# Changes to a minibinder against CopC

The target is the copper resistance protein CopC from Parvularculaceae.

Target sequence: MKRLLIGALAAAMITAGPAAAHVTIKSSNIEQGRVYDASPENSVPENLEISFSGDVGLAEIRLETTAGETIELEYVKPKEFLSEFVIPLPSLADGSYVFHWRALAKDGHAMNGKIEFSVR

Starting binder sequence: SKEEERIALAFHLAGMELLEEMRKQGVSPEEIEKVKRFIDTTPPEEYKKGYEYLQMLMRELKAAQ

All structures and effects on binding described here are computational predictions, and none has been measured.

## Trial 1: Positions 36 and 44

With glutamate in place of the binder's Lys36 and alanine in place of Pro44, the design ranks about level with the start. Neither position touches the target steadily before or after, which may explain why even a charge reversal goes unnoticed. The starting design is kept.

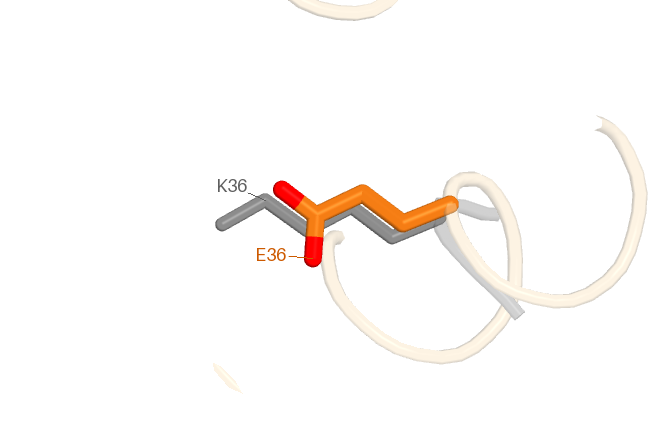
Glutamate in place of Lys36, with the old side chain gray and the new one orange; target residues, blue in the close-ups, are too distant to appear here. These views use one predicted model apiece and draw its polar contacts as dashes; only those that persist from model to model count as bonds in the text.

## Trial 2: Positions 31 and 53

Alanine in place of Glu31 and tryptophan in place of Tyr53 leave the ranking essentially unchanged. Tyr53 hydrogen-bonds to the backbone of target Leu5 and lies against Ile6 and Leu9, while Glu31 only grazes the same N-terminal stretch. The variant cannot be placed reliably, so its contacts are unknown. Neither change is retained.

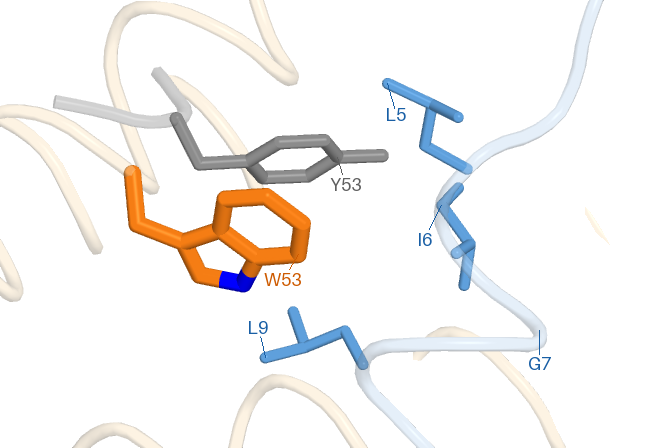
Tryptophan in place of Tyr53, beside target Leu5, Ile6, Gly7 and Leu9.

## Trial 3: Positions 20 and 38

The calculation is indifferent to alanine in place of Glu20 together with isoleucine in place of Phe38. Position 20 makes no lasting contact, and position 38 trades target Leu9 for Ala10. As the binder shifts, its His12 reaches target Gly108 and its Leu13 moves from Lys77 to Leu104. Its Glu5 leaves target Lys106, and its Asp40 loses a salt bridge to Arg102. Gains and losses may cancel, and the start stands.

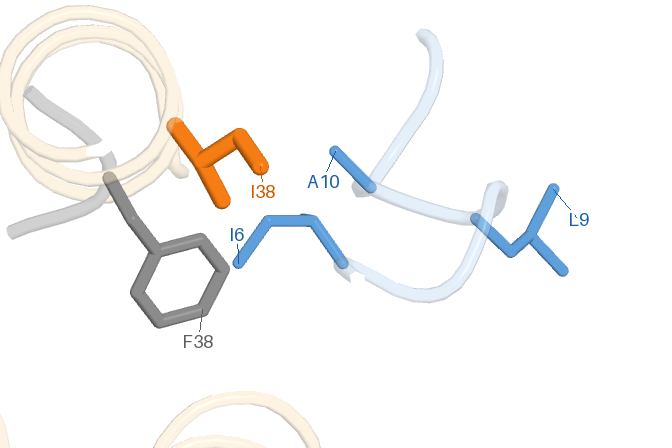
Isoleucine in place of Phe38, near target Ile6, Leu9 and Ala10.

## Trial 4: Positions 30 and 61

Glutamine in place of Glu30 and tryptophan in place of Leu61 are predicted to be harmless, though no more. Position 30 stays clear of the target, while the larger tryptophan keeps target Leu4 and adds Lys2. Binder Arg23 gains a salt bridge to target Glu60, and binder Tyr53 loses Ile6. Added bulk against the target's N-terminus brings no evident benefit, and the pair is dropped.

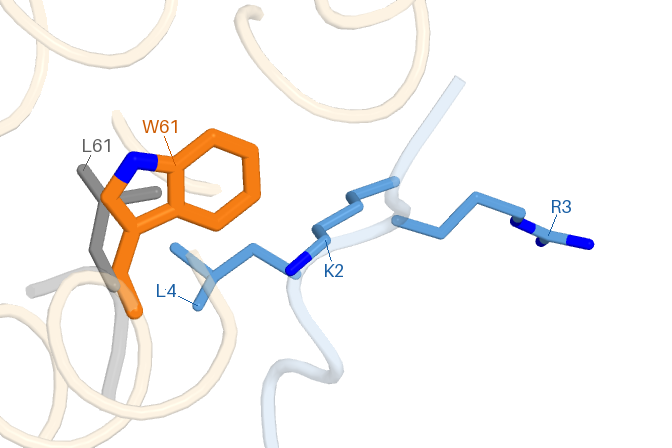
Tryptophan in place of Leu61, with target Lys2, Arg3 and Leu4.

## Trial 5: Positions 5, 40, 42 and 43

A variant with glycine in place of Glu5, glutamate in place of Asp40, leucine in place of Thr42 and histidine in place of Pro43 ranks worse and is discarded. Originally, Glu5 rests on target Phe81 and Lys106, Asp40 pairs with Arg102, and Pro43 meets Ile14, which Thr42 only brushes. No dependable pose emerges afterward. Glycine removes a contacting side chain and tends to destabilize helices, but any of the changes could be responsible.

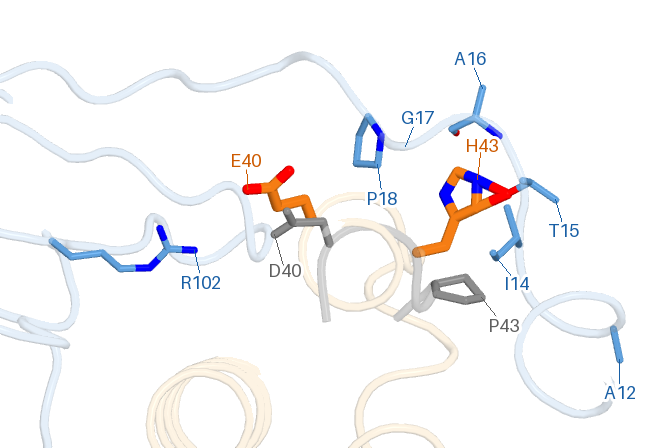
Histidine in place of Pro43 and glutamate in place of Asp40, with target residues including Ile14 and Arg102.

## Trial 6: Positions 23, 28, 31 and 57

Methionine in place of Arg23, leucine in place of Ser28, threonine in place of Glu31 and methionine in place of Leu57 are together predicted to diminish binding. Arg23 sits near the like charge of target Arg62, so removing it might seem useful. Ser28 touches target Met1, and Glu31 and Leu57 skim the residues just beyond. With the new pose uncertain, the contacts do not explain the loss. The start remains the best design so far.

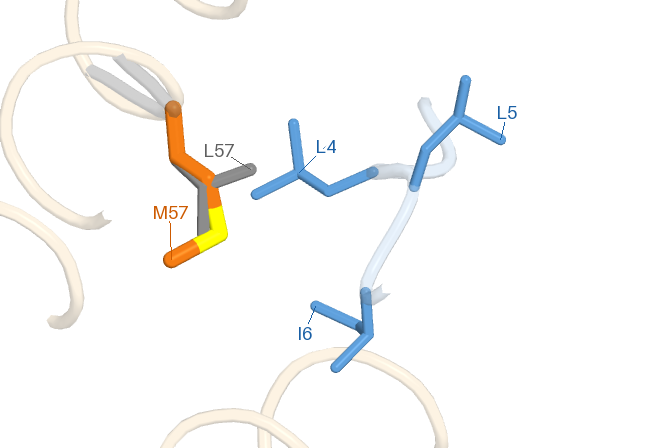
Methionine in place of Leu57, overlaid on the earlier pose beside target Leu4, Leu5 and Ile6.

## Trial 7: Positions 5 and 39

The calculation disfavors arginine in place of Glu5 combined with threonine in place of Ile39, and both are dropped. The variant has no reliable pose. Arginine would bring positive charge near target Lys106, a plausible source of repulsion. Ile39 makes no steady target contact, but threonine there could loosen the binder's own fold.

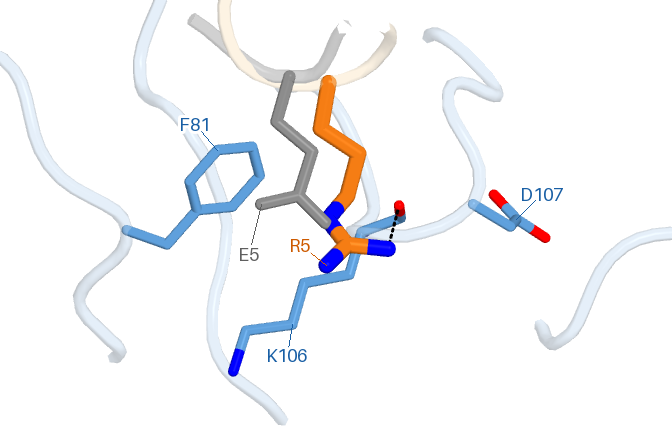
Arginine in place of Glu5, near target Phe81, Lys106 and Asp107.

## Trial 8: Positions 4, 5, 31 and 36

With alanine in place of Glu4, glutamine in place of Glu5, alanine in place of Glu31 and phenylalanine in place of Lys36, the design scores above the start. Glutamine, similar in size to glutamate, preserves the packing against target Phe81 and Lys106. Ala4 and Ala31 make no steady contact, and Phe36 just reaches target Arg102. The pose shifts, binder Arg23 pairs with target Glu60, and binder Tyr53 leaves Ile6. That same exchange brought no gain in trial 4, so it is unlikely to be the whole explanation. No single change can be credited, and all are carried forward.

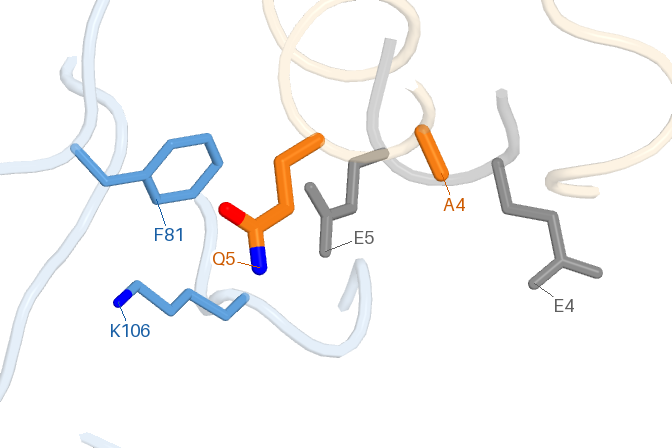
Glutamine in place of Glu5 and alanine in place of Glu4, with target Phe81 and Lys106.

## Trial 9: Position 13

Glutamine in place of Leu13 is predicted to boost binding. Leucine, on the binder's first helix, packs against target Ala59 and Lys77. Glutamine keeps that packing and adds hydrogen bonds to Lys79 and to the backbone of Leu58 and Pro78. Its amide can both donate and accept, so it probably satisfies polar groups that leucine could only cover. The binder also resettles, letting its Glu17 form a salt bridge with target Lys77. This becomes the best design so far.

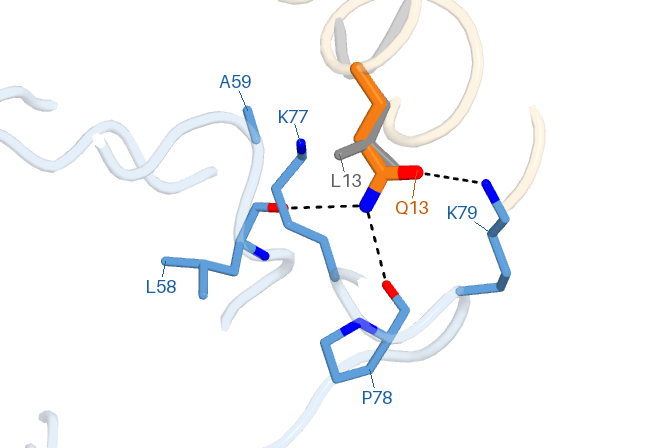
Glutamine in place of Leu13, with the old binder overlaid on the new pose, among target Leu58, Ala59, Lys77, Pro78 and Lys79.

## Trial 10: Positions 9 and 33

Lysine in place of Leu9 and aspartate in place of Glu33 score far below the best design so far and are discarded. Leu9 nestles among target Gly57, Lys79, Glu80, Phe81 and Leu104, whereas Glu33 has no steady partner. The variant cannot be positioned with confidence. Burying a charge where leucine fits is the likelier cause, although it is not tested alone.

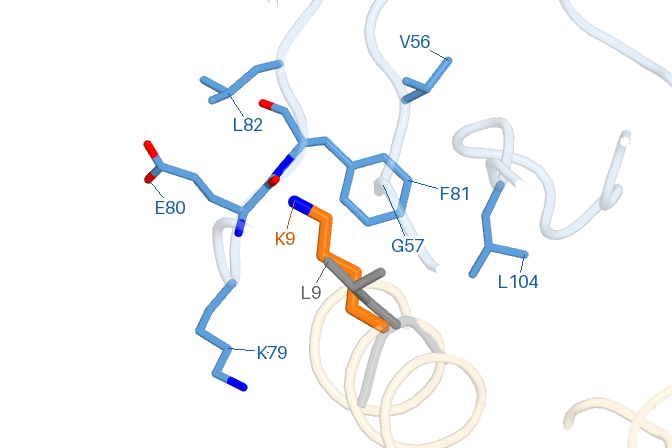
Lysine in place of Leu9, overlaid on the earlier pose among target residues including Gly57, Phe81 and Leu104.

## Trial 11: Positions 17 and 61

Aspartate in place of Glu17 with alanine in place of Leu61 ranks better, and both are retained. The shorter acid keeps the salt bridge to target Lys77, and position 61, by now off the interface, stays there. Binder Gln13 loses its hydrogen bond to target Lys79, suggesting that this bond is dispensable. Aspartate might hold the ion pair with less flexibility, but the contacts show no clear reason for the gain.

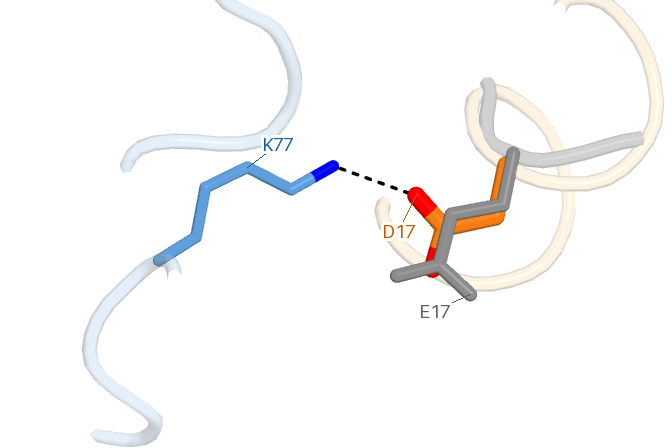
Aspartate in place of Glu17, beside target Lys77.

## Trial 12: Position 12

Glutamine in place of His12 is predicted to be very harmful. Histidine lies against Leu104 on a target strand, and without it no trustworthy pose is found. Its flat ring probably offers a packing surface that a flexible amide cannot, so the side chain that suits position 13 fails next door. His12 stays.

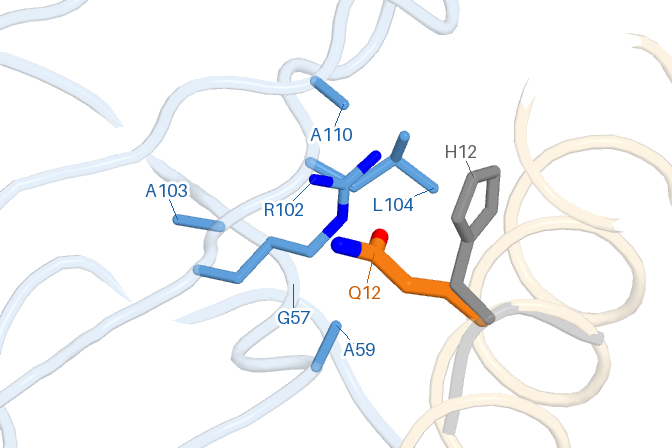
Glutamine in place of His12, overlaid on the earlier pose near target Ala59, Arg102 and Leu104.

## Trial 13: Positions 19 and 53

The calculation favors isoleucine in place of Leu19 together with arginine in place of Tyr53. Neither position holds a steady target contact before or after, Tyr53 having already left the target's N-terminus. The benefit may arise within the binder itself, but the contacts do not account for it. Both changes are carried forward.

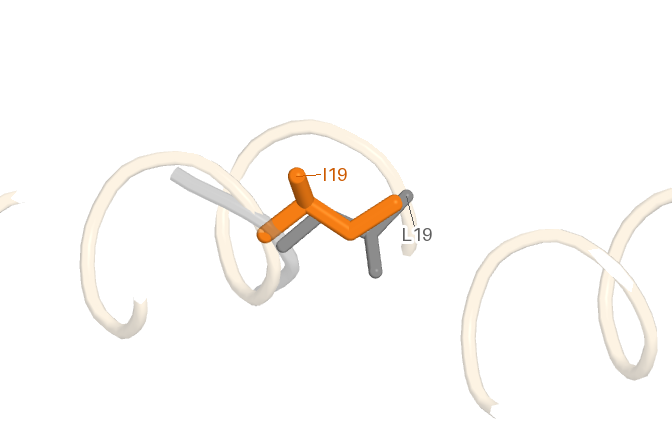
Isoleucine in place of Leu19, with no target residue near enough to draw.

## Trial 14: Positions 12 and 44

With glutamine in place of His12 and alanine in place of Pro44, the design ranks far worse and is set aside. Again the pose is uncertain. Pro44 has no steady target contact, and the change at position 12 was comparably damaging alone, so the loss of histidine against target Leu104 probably suffices.

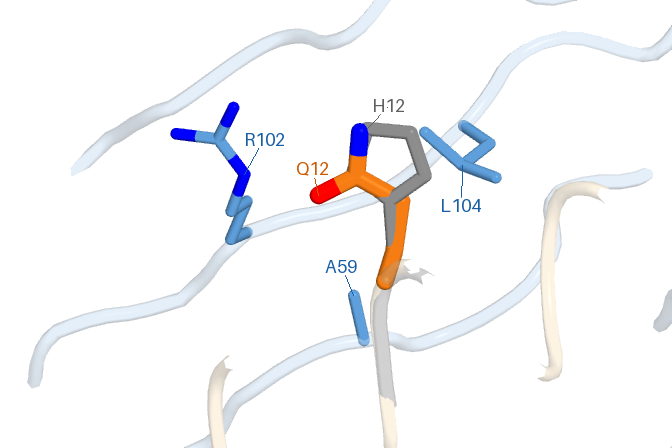
Glutamine in place of His12, overlaid on the earlier pose with target Ala59, Arg102 and Leu104.

## Trial 15: Positions 7 and 44

Glutamate in place of Ile7 and alanine in place of Pro44 score on a par with the best design so far, which is kept. Neither position engages the target before or after. This supports the inference that Ala44 contributed little to the preceding loss.

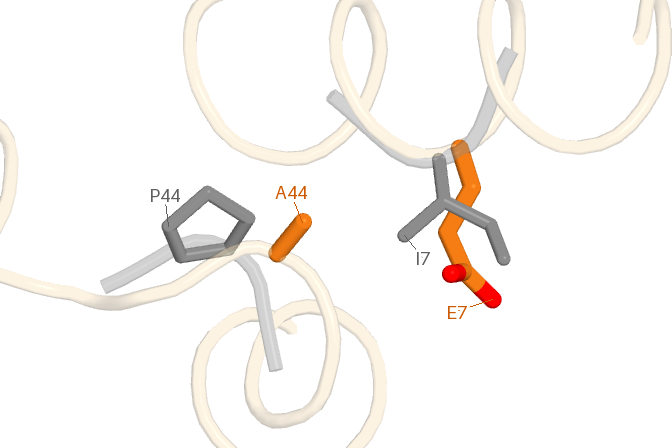
Glutamate in place of Ile7 and alanine in place of Pro44, with no target residue close enough to show.

## Trial 16: Positions 9, 16, 39 and 40

Methionine in place of Leu9, leucine in place of Met16, leucine in place of Ile39 and valine in place of Asp40 are strongly disfavored, and none is kept. Leu9 fits against target Gly57 and the Lys79–Phe81 loop, Met16 spans Ala59, Glu60 and Arg102, and Asp40 pairs with Arg102. Only Ile39 lacks a steady partner. No reliable pose survives. Valine cannot form the salt bridge, and the swaps at 9 and 16 alter shape, but their effects cannot be separated.

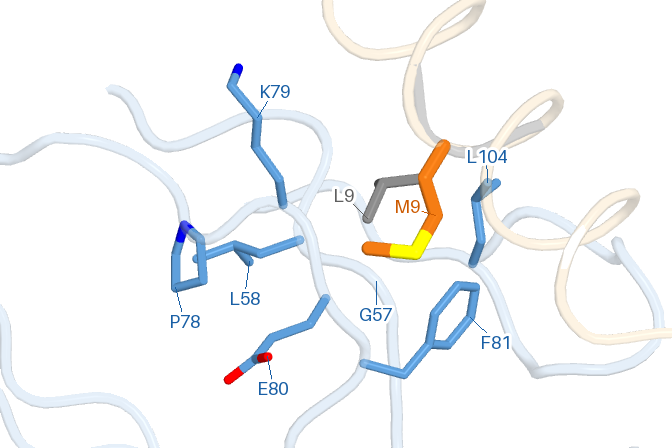
Methionine in place of Leu9, overlaid on the earlier pose near target Gly57, Lys79, Glu80 and Phe81.

## The final design and what the target favors

The best design overall comes from trial 13 and combines the changes of trials 8, 9, 11 and 13. It ranks far better than the start, with a confidently predicted interface.

Final binder sequence: SKEAQRIALAFHQAGMDLIEEMRKQGVSPEAIEKVFRFIDTTPPEEYKKGYERLQMLMREAKAAQ

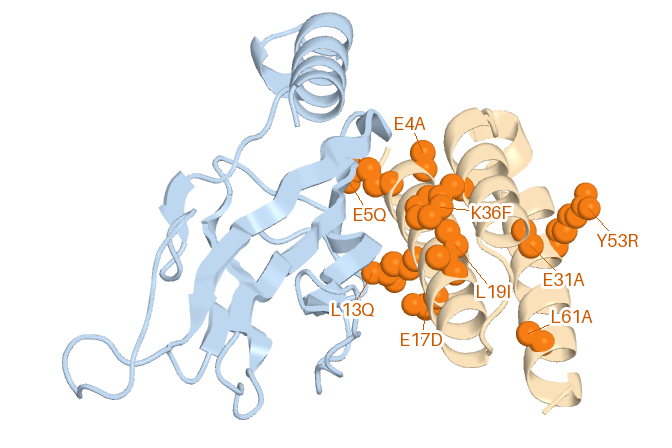
The final complex, with the target pale blue, the binder pale orange and side chains that differ from the start as orange spheres.

The predictions favor a first helix laid across the target's strands and neighboring loops, and the early contacts with the target's N-terminus appear dispensable. The clearest preferences, each tested alone, are binder His12 against target Leu104 and binder Gln13, whose amide bonds to the backbone of Leu58 and Pro78. Around them, the favored design has glutamine at 5 against target Phe81 and Lys106, leucine at 9 between Gly57 and Phe81, and methionine at 16 over Ala59, Glu60 and Arg102.

Complementary charges complete the modelled interface: binder Asp17 pairs with target Lys77, Arg23 with Glu60, Lys24 with Glu72, and Asp40 with Arg102. Like charges persist between binder Glu20 and target Glu72 and between binder Arg23 and target Arg62, though no trial shows a benefit from removing them.

The calculations argue most firmly against glutamine at 12. On the weaker evidence of combined changes, they also discourage glycine or arginine at 5, lysine or methionine at 9, leucine at 16, and replacing Asp40.